The target is arsenate reductase ArsI2 from Synechocystis sp.: MIVIYHNPDCGTSRNVLQLIEAAGYLPQVIEYVKEGWTKPQLLGLFAAADLTPRSALRTTKSPAAELNLLEETVTDAQILDAMVEYPILVNRPIVCTPKGVRLCRPSEVVLDLLDHWPSGPFAKEDGELIIDERGNRVYT

The starting nanobody, numbered sequentially along its chain: QLQLVESGGGLVQAGGSLRLSCTASGSNGPMGWFRQGPGKEREFVAVIGSSGRITYYVDSVKGRFTISRDNAKNTLYLQMNSLKSEDTAVYYCAAWSLTVSSFYYWGKGTRVTVSS

The two are predicted to dock like this:
């Protein structure tokens, strides 16, 4: 079972989903901006991924700055409350597999969560190659 | 089959302390404590990550309760200090399931009663 907390408007999230599918998996896709979060759900997810609310905070292209969440005096509890109210504040994508839970930024982090990789070449939407023609990871 | 067994509950006076334990054979993910008071829904108390590095508490217990784990003994702990009557509840140990992305495994609970 693979679960991806996906935002289809974000390139990193799309690259990760496409890579999982290219590797031959059928993930459960959760569009968290639409479905929202609960506080217990986020606490478990963050603990599994070795994240805190602050380290999981989406700081750009989100209301984080407008909500004053970037200030160092703002607590993890305040950030967590804001994430429940504004789901877009949780950074993306978070991927769960039997091998672990990771925030997959950059996209190729997801390779550490998969038993099998795409057998042929795989590139990000911008053309950056992640897997070569032989199925080997490309390091840049 | 993951099995969770809580212990350490009992009757204690307000202001007192208790230490709860939970043995959890085979758990390597996040673990947590939840509680259910009389006539109330089960609520989150504390969570701890796999390595013990990440902890989080509900505000009402922060500074009074400490979650910890000993992975060599497969044991989760909850040290409860400065107990209040509102802490009276059945306390449940829970383990995260990576495959369902939730707290899926639960113990039967241990009762804590705080008398005034």

All structures and outcomes here are computed predictions, and none has been confirmed by experiment.

Can you say whether the replacement V47K raises the nanobody's predicted binding? It doesn't; it lowers it sharply. The binder's V47 rests against the target's L43, and with lysine there the complex has no reliable predicted arrangement. A long, charged side chain is probably a poor partner for that leucine. The starting sequence remains the working design, the one each variant is built on and compared with.

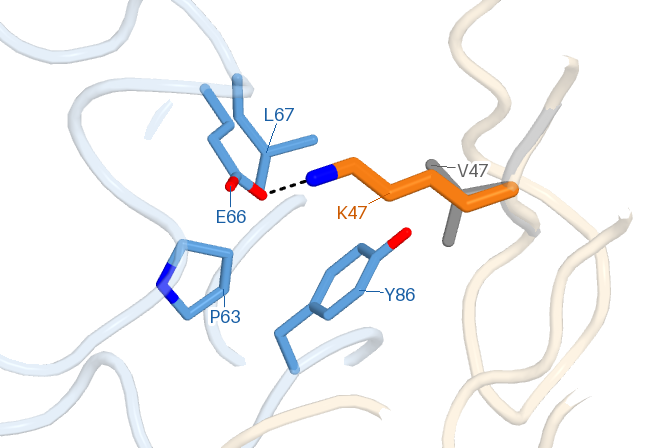
V47K is shown with the old binder laid onto the new pose, the old side chain gray, the new one orange, and target residues P63, E66, L67 and Y86 blue. Dashes in these pictures mark polar contacts in a single prediction; a bond that most other predictions lack is treated as absent in the text.

Is S51K likely to strengthen binding? No, it is predicted to be neutral. The binder's S51 only grazes the target's D50, and although lysine could in principle pair with that acid, it finds no lasting partner. Nearby, binder I54 gains target T52, while binder Y56 trades target L43 and L80 for F46 and A47. The working design keeps S51.

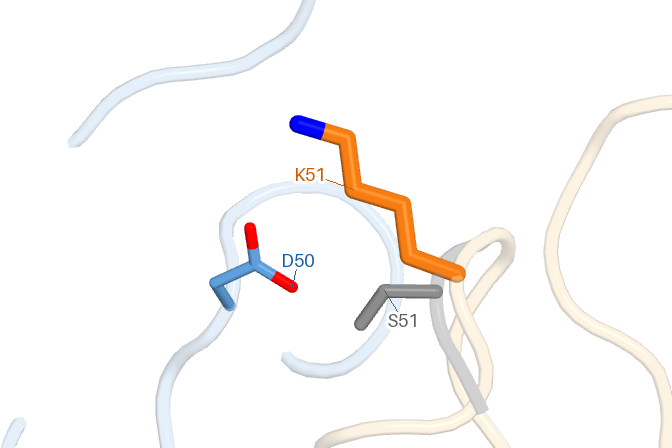
S51K is shown with the target's D50.

Hypothetically, would P30I, G49I and T99F together make the nanobody worse at binding or better? Worse, by prediction. The binder's P30 lies against target A47 and A48, while its G49 brushes A47 and its T99 brushes the target's M1. With all three enlarged, the binder cannot be placed with confidence. Crowding near the alanines is a plausible cause, though no single replacement can be blamed. None is kept.

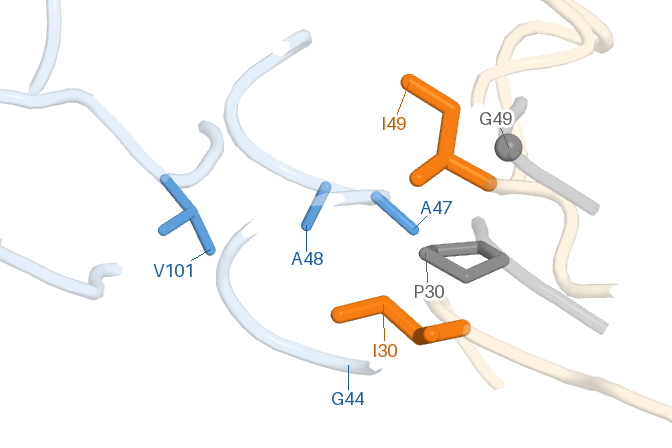
P30I and G49I are shown with the target's G44, A47, A48 and V101.

Would Y56W hurt how the binder sticks to the target? Yes, it's predicted to hurt. The binder's Y56 sits against the target's L43 and L80. Tryptophan keeps L43 and reaches target T52, P53 and D76, but leaves L80. The smaller tyrosine ring seems to fit the helical leucines better, and it stays.

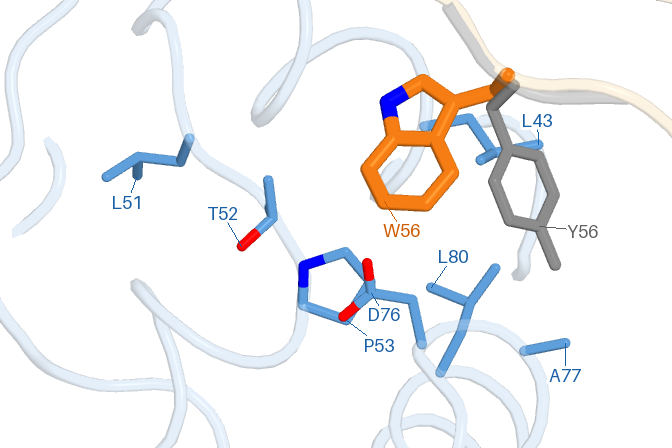
Y56W is shown with target residues including L43, T52, P53, D76 and L80.

Does W96L raise predicted binding? It doesn't; it lowers it. The binder's W96 covers G44, L45 and A48 on a target helix, whereas the leucine variant has no dependable placement. Glycine and alanine leave a shallow surface that probably suits a broad, flat ring better than a short, branched chain. W96 stays.

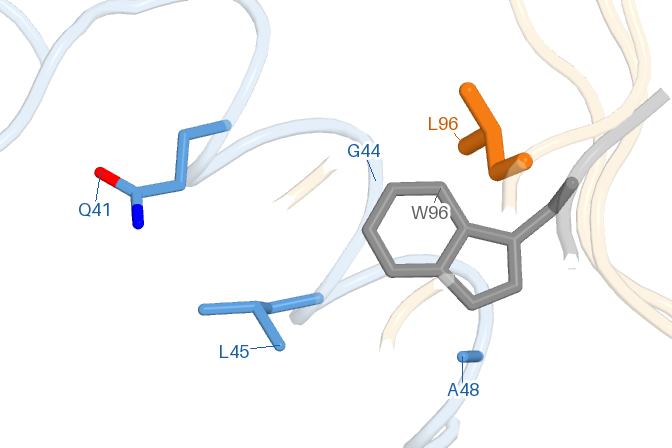
W96L is shown with the target's Q41, G44, L45 and A48.

Are S51Y and W96S together likely to strengthen binding? No, they are expected to weaken it greatly. The binder's S51 lies at the edge of target D50 and its W96 covers the helix around target G44; after the change, no convincing complex forms. Losing the ring is a reasonable suspect given W96L, but the tyrosine may add to the damage. Both are dropped.

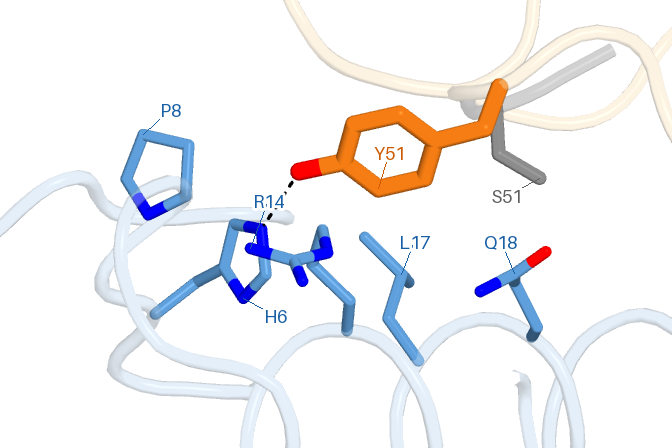
S51Y is shown with the old binder laid onto the new pose, alongside the target's H6, P8, R14, L17 and Q18.

Would M31L with T99L make the nanobody worse at binding or better? Better, in the prediction. Binder position 31 has no stable contact with the target as either residue, and position 99 only skims the target's M1 before and after. The contacts do not explain the gain or show which replacement supplies it. Both enter the working design.

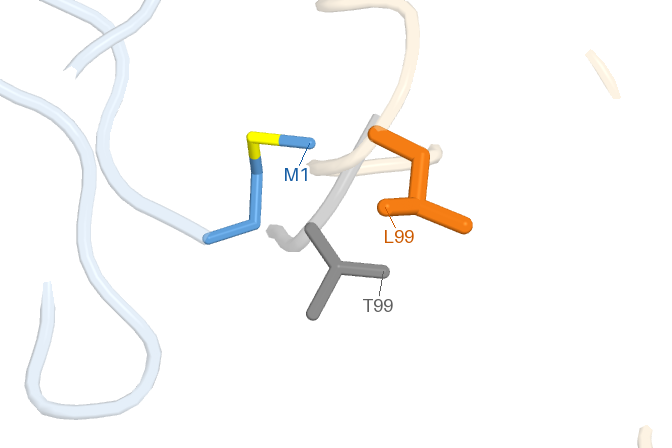
T99L is shown with the target's M1.

Would L98T with L99E hurt the binder's hold on the target? No, no real effect is expected. The binder's L98 spans target C96, T97 and P98, while the shorter threonine reaches only C96. Glutamate at 99 leans more fully on the target's M1 than leucine does. The effects may cancel, or both may be small. The working design keeps both leucines.

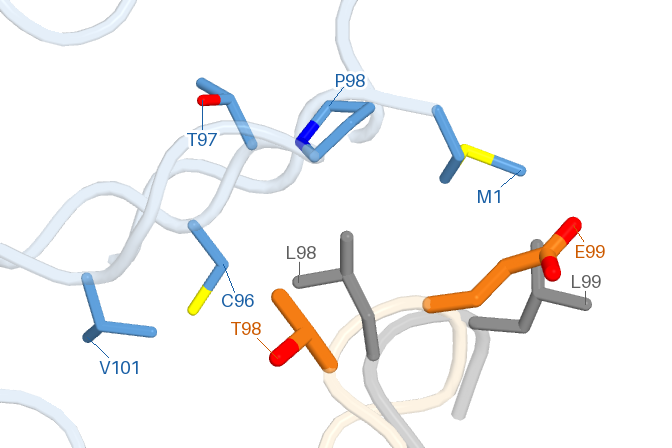
L98T and L99E are shown with the target's M1, C96, T97, P98 and V101.

Can you say whether S50M, L99M and S101W together raise predicted binding? They don't; they probably lower it. The binder's S101 gives up a hydrogen bond to target Y5, and tryptophan instead lies on target V3, C96, T97 and V101. Binder position 50 begins to graze target A47, and position 99 slips away from target M1. Binder Y56 also leaves target L80 for F46, A47 and a hydrogen bond to the L51 backbone. The new contacts may not repay the lost ones, and the variant is set aside.

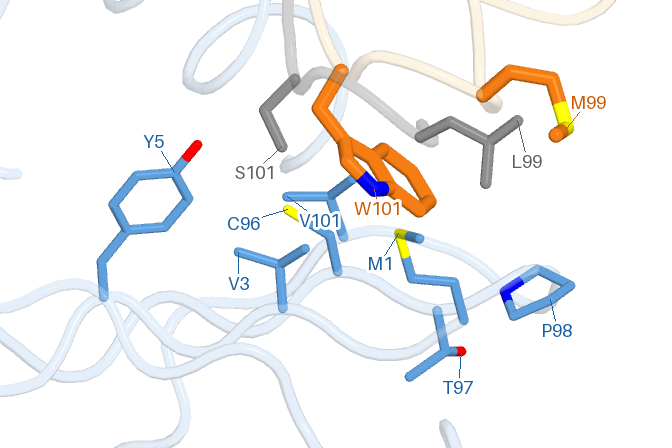
S101W and L99M are shown with target residues including M1, V3, Y5, C96, T97 and V101.

Are N28R, G52K and V100S together likely to strengthen binding? Yes, and the predicted gain is large. None of these binder positions holds a steady contact with the target before or after, but binder S51 now forms a hydrogen bond to target D50. Added positive charge near that acid, or a shift in loop shape, could be responsible, though the credit cannot be divided. All three join the working design.

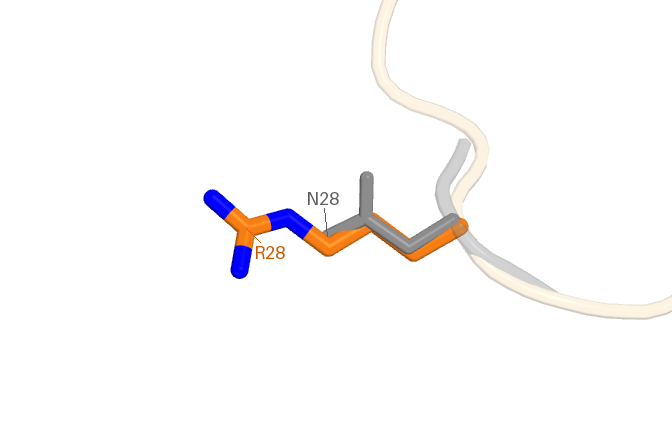
N28R is shown with no target residue close enough to be drawn.

Hypothetically, would L99S make binding worse or better? Better, as modelled. In the working design, L99 now rests on the target's M1, whereas serine makes only glancing contact with target M1 and Q28. These contacts offer no clear reason for the improvement. S99 is carried forward.

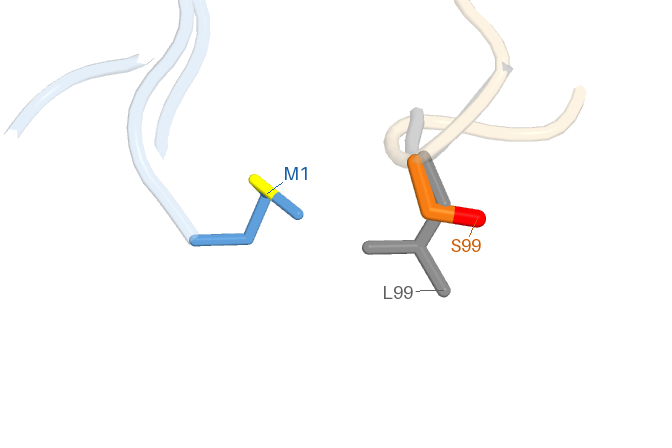
L99S is shown with the target's M1.

Would R28N, L98T and S101G together hurt how the binder sticks? No, they are predicted to have little effect. Binder position 28 still has no settled partner, and threonine at 98 again keeps only target C96. Glycine at 101 loses the hydrogen bond to target Y5, merely brushing it and Q41, while binder F103 gains target P40. This suggests that R28, L98 and S101 are not essential, but the working design retains them.

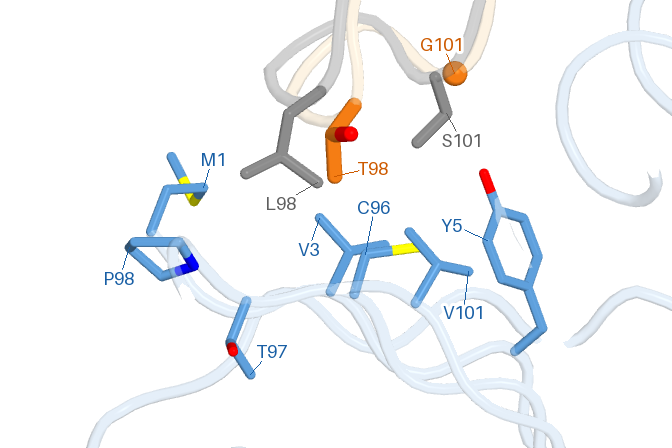
L98T and S101G are shown with target residues including Y5, C96, T97 and P98.

Does S97P raise predicted binding? It doesn't; it lowers it. Neither residue at binder position 97 engages the target, yet contacts shift elsewhere. The binder's P30 moves from target A47 to G44, its F34 leaves target P40, and its I54 leaves target L51. In return, binder R28 hydrogen-bonds to the backbone of target P98, and binder V47 meets target L43. Proline restricts the backbone and may distort the loop beside W96. S97 stays.

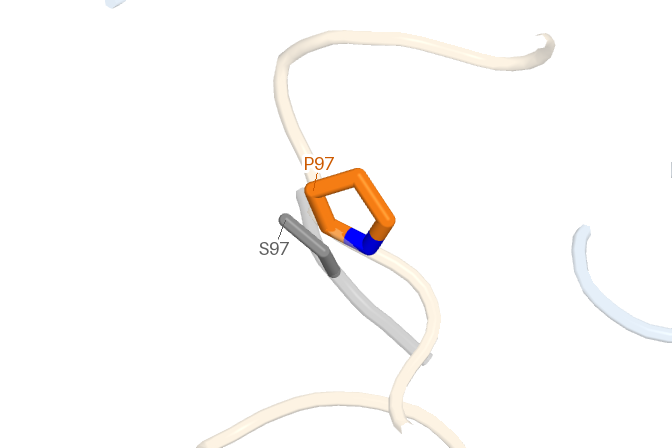
S97P is shown with no target residue near enough to be drawn.

Is S99I likely to strengthen binding? No, the prediction is about the same. The binder's S99 lightly touches target M1 and Q28, and isoleucine only Q28. Binder F34 and Y56 lose target P40 and D76, respectively. Since isoleucine does about as well as serine, a simple preference for polarity cannot explain serine's advantage over leucine. The working design keeps S99.

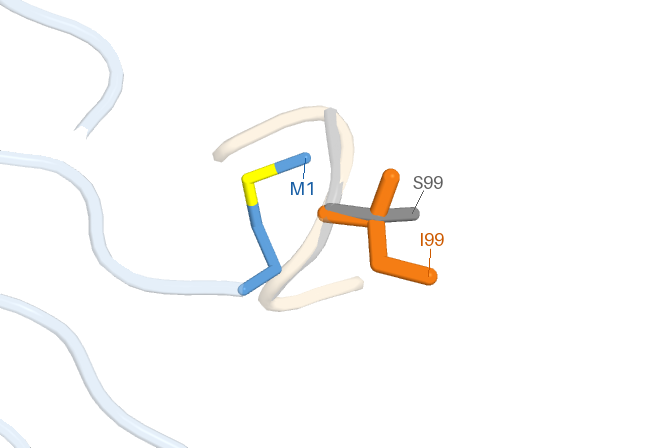
S99I is shown with the target's M1.

Would G29Y with S50W make the nanobody worse at binding or better? Neither, by prediction. Neither original residue has a lasting contact with the target; the new tyrosine just reaches target P98, and the tryptophan finds no partner. Binder Y56 loses target L80, and binder W96 loses target L45. The extra bulk seems tolerated because it stays mostly outside the interface. Neither replacement is adopted.

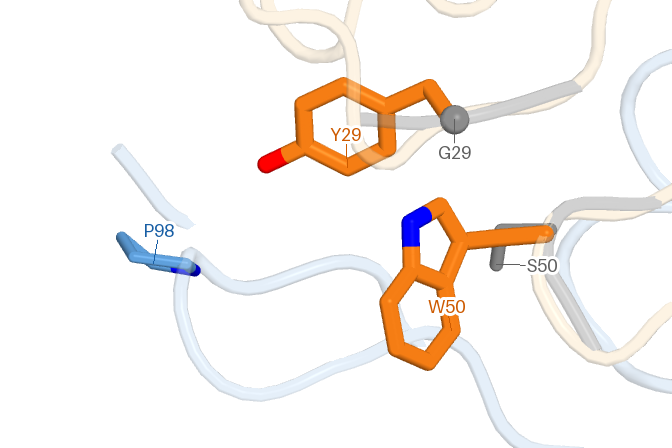
G29Y and S50W are shown with the target's P98.

Would G49Y hurt how the binder sticks to the target? Yes, it's predicted to hurt badly. The binder's G49 sits just within reach of target A47, and with tyrosine there no trustworthy arrangement emerges. There is probably no room for a large side chain, which also fits the earlier variant containing G49I. The glycine stays.

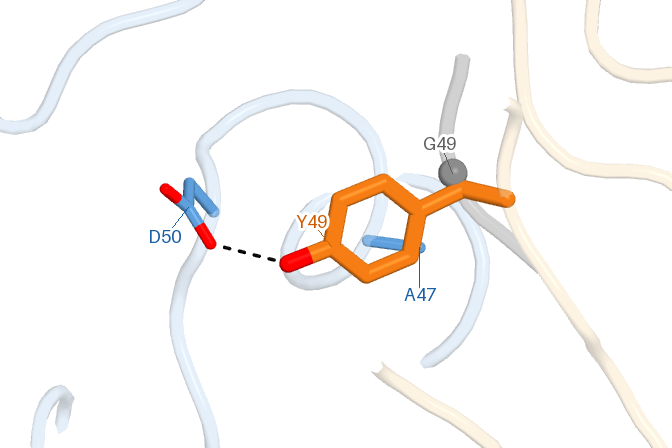
G49Y is shown with the target's A47 and D50.

Can you say whether I48M, S51N and W96S together raise predicted binding? They don't; they lower it steeply. In the working design, I48 grazes target A47, S51 hydrogen-bonds to target D50, and W96 lies across target Q41, G44 and L45. The variant cannot be reliably positioned. Its loss matches the other variants lacking W96, though the replacements at 48 and 51 may contribute. None is kept.

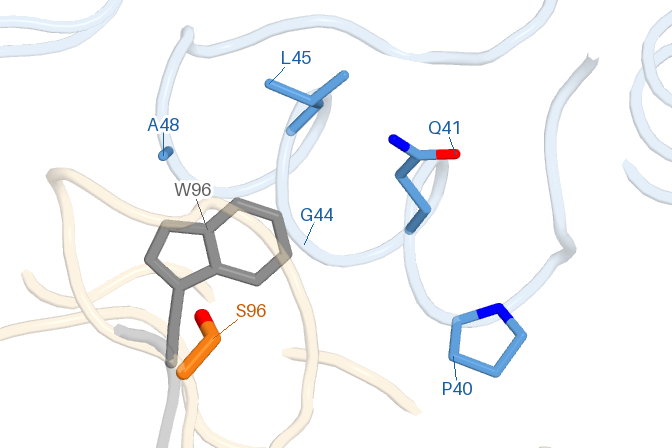
W96S is shown with the target's P40, Q41, G44, L45 and A48.

Is I54R likely to strengthen binding? No, it is expected to weaken it greatly. The binder's I54 nestles against target A47, D50 and L51. Arginine keeps these, adds target T52, and forms both a salt bridge with D50 and a hydrogen bond to its backbone. Binder R28, R53 and L98 also gain contacts with target P98, D50 and M1, respectively. However, binder S51 loses its hydrogen bond to D50, and binder Y56 loses target D76 and L80. Arginine may compete for D50 and displace its neighbours, so that attractive new contacts accompany a poorer overall fit. I54 stays.

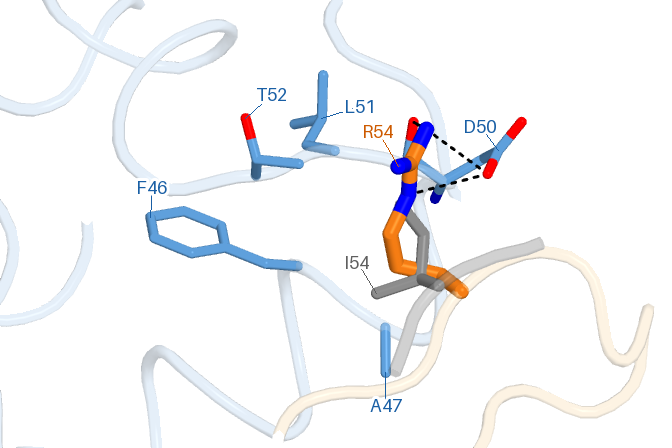
I54R is shown with the target's F46, A47, D50, L51 and T52.

The best design overall carries N28R, M31L, G52K, T99S and V100S. It has a confidently modelled interface and is predicted to bind far better than the starting nanobody.

Its sequence is: QLQLVESGGGLVQAGGSLRLSCTASGSRGPLGWFRQGPGKEREFVAVIGSSKRITYYVDSVKGRFTISRDNAKNTLYLQMNSLKSEDTAVYYCAAWSLSSSSFYYWGKGTRVTVSS

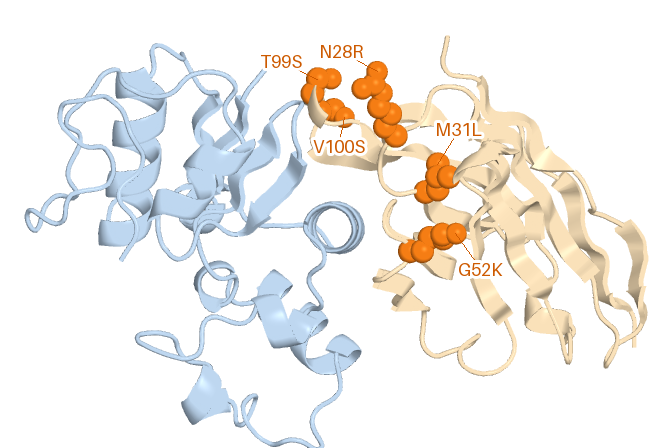
The whole final complex is shown with the target pale blue, the binder pale orange, and the side chains that differ from the start as orange spheres.

The predictions favor a binder that covers the target's helical surface from P40 to A48 with closely fitting nonpolar and aromatic side chains. The clearest preferences are tryptophan at binder position 96, over target Q41, G44 and L45; tyrosine at 56, against target L43, D76 and L80; isoleucine at 54, beside target A47, D50 and L51; and glycine at 49, where space appears tight. The binder's P30, F34, F44 and F103 complete this surface.

At the edge of that patch, the target's D50 takes a hydrogen bond from binder S51 and a salt bridge from binder R53. The contacts of binder L98 and S101 with the target's strands appear more negotiable. The predicted gains come from positions with little direct contact, so these deserve attention too: L31, R28, K52 and S100 arrive in favorable combinations, and serine or isoleucine suits position 99.

The predictions argue against a long, positively charged side chain at binder position 47 or 54, bulk at 49, tryptophan at 56, a smaller residue at 96, and proline at 97.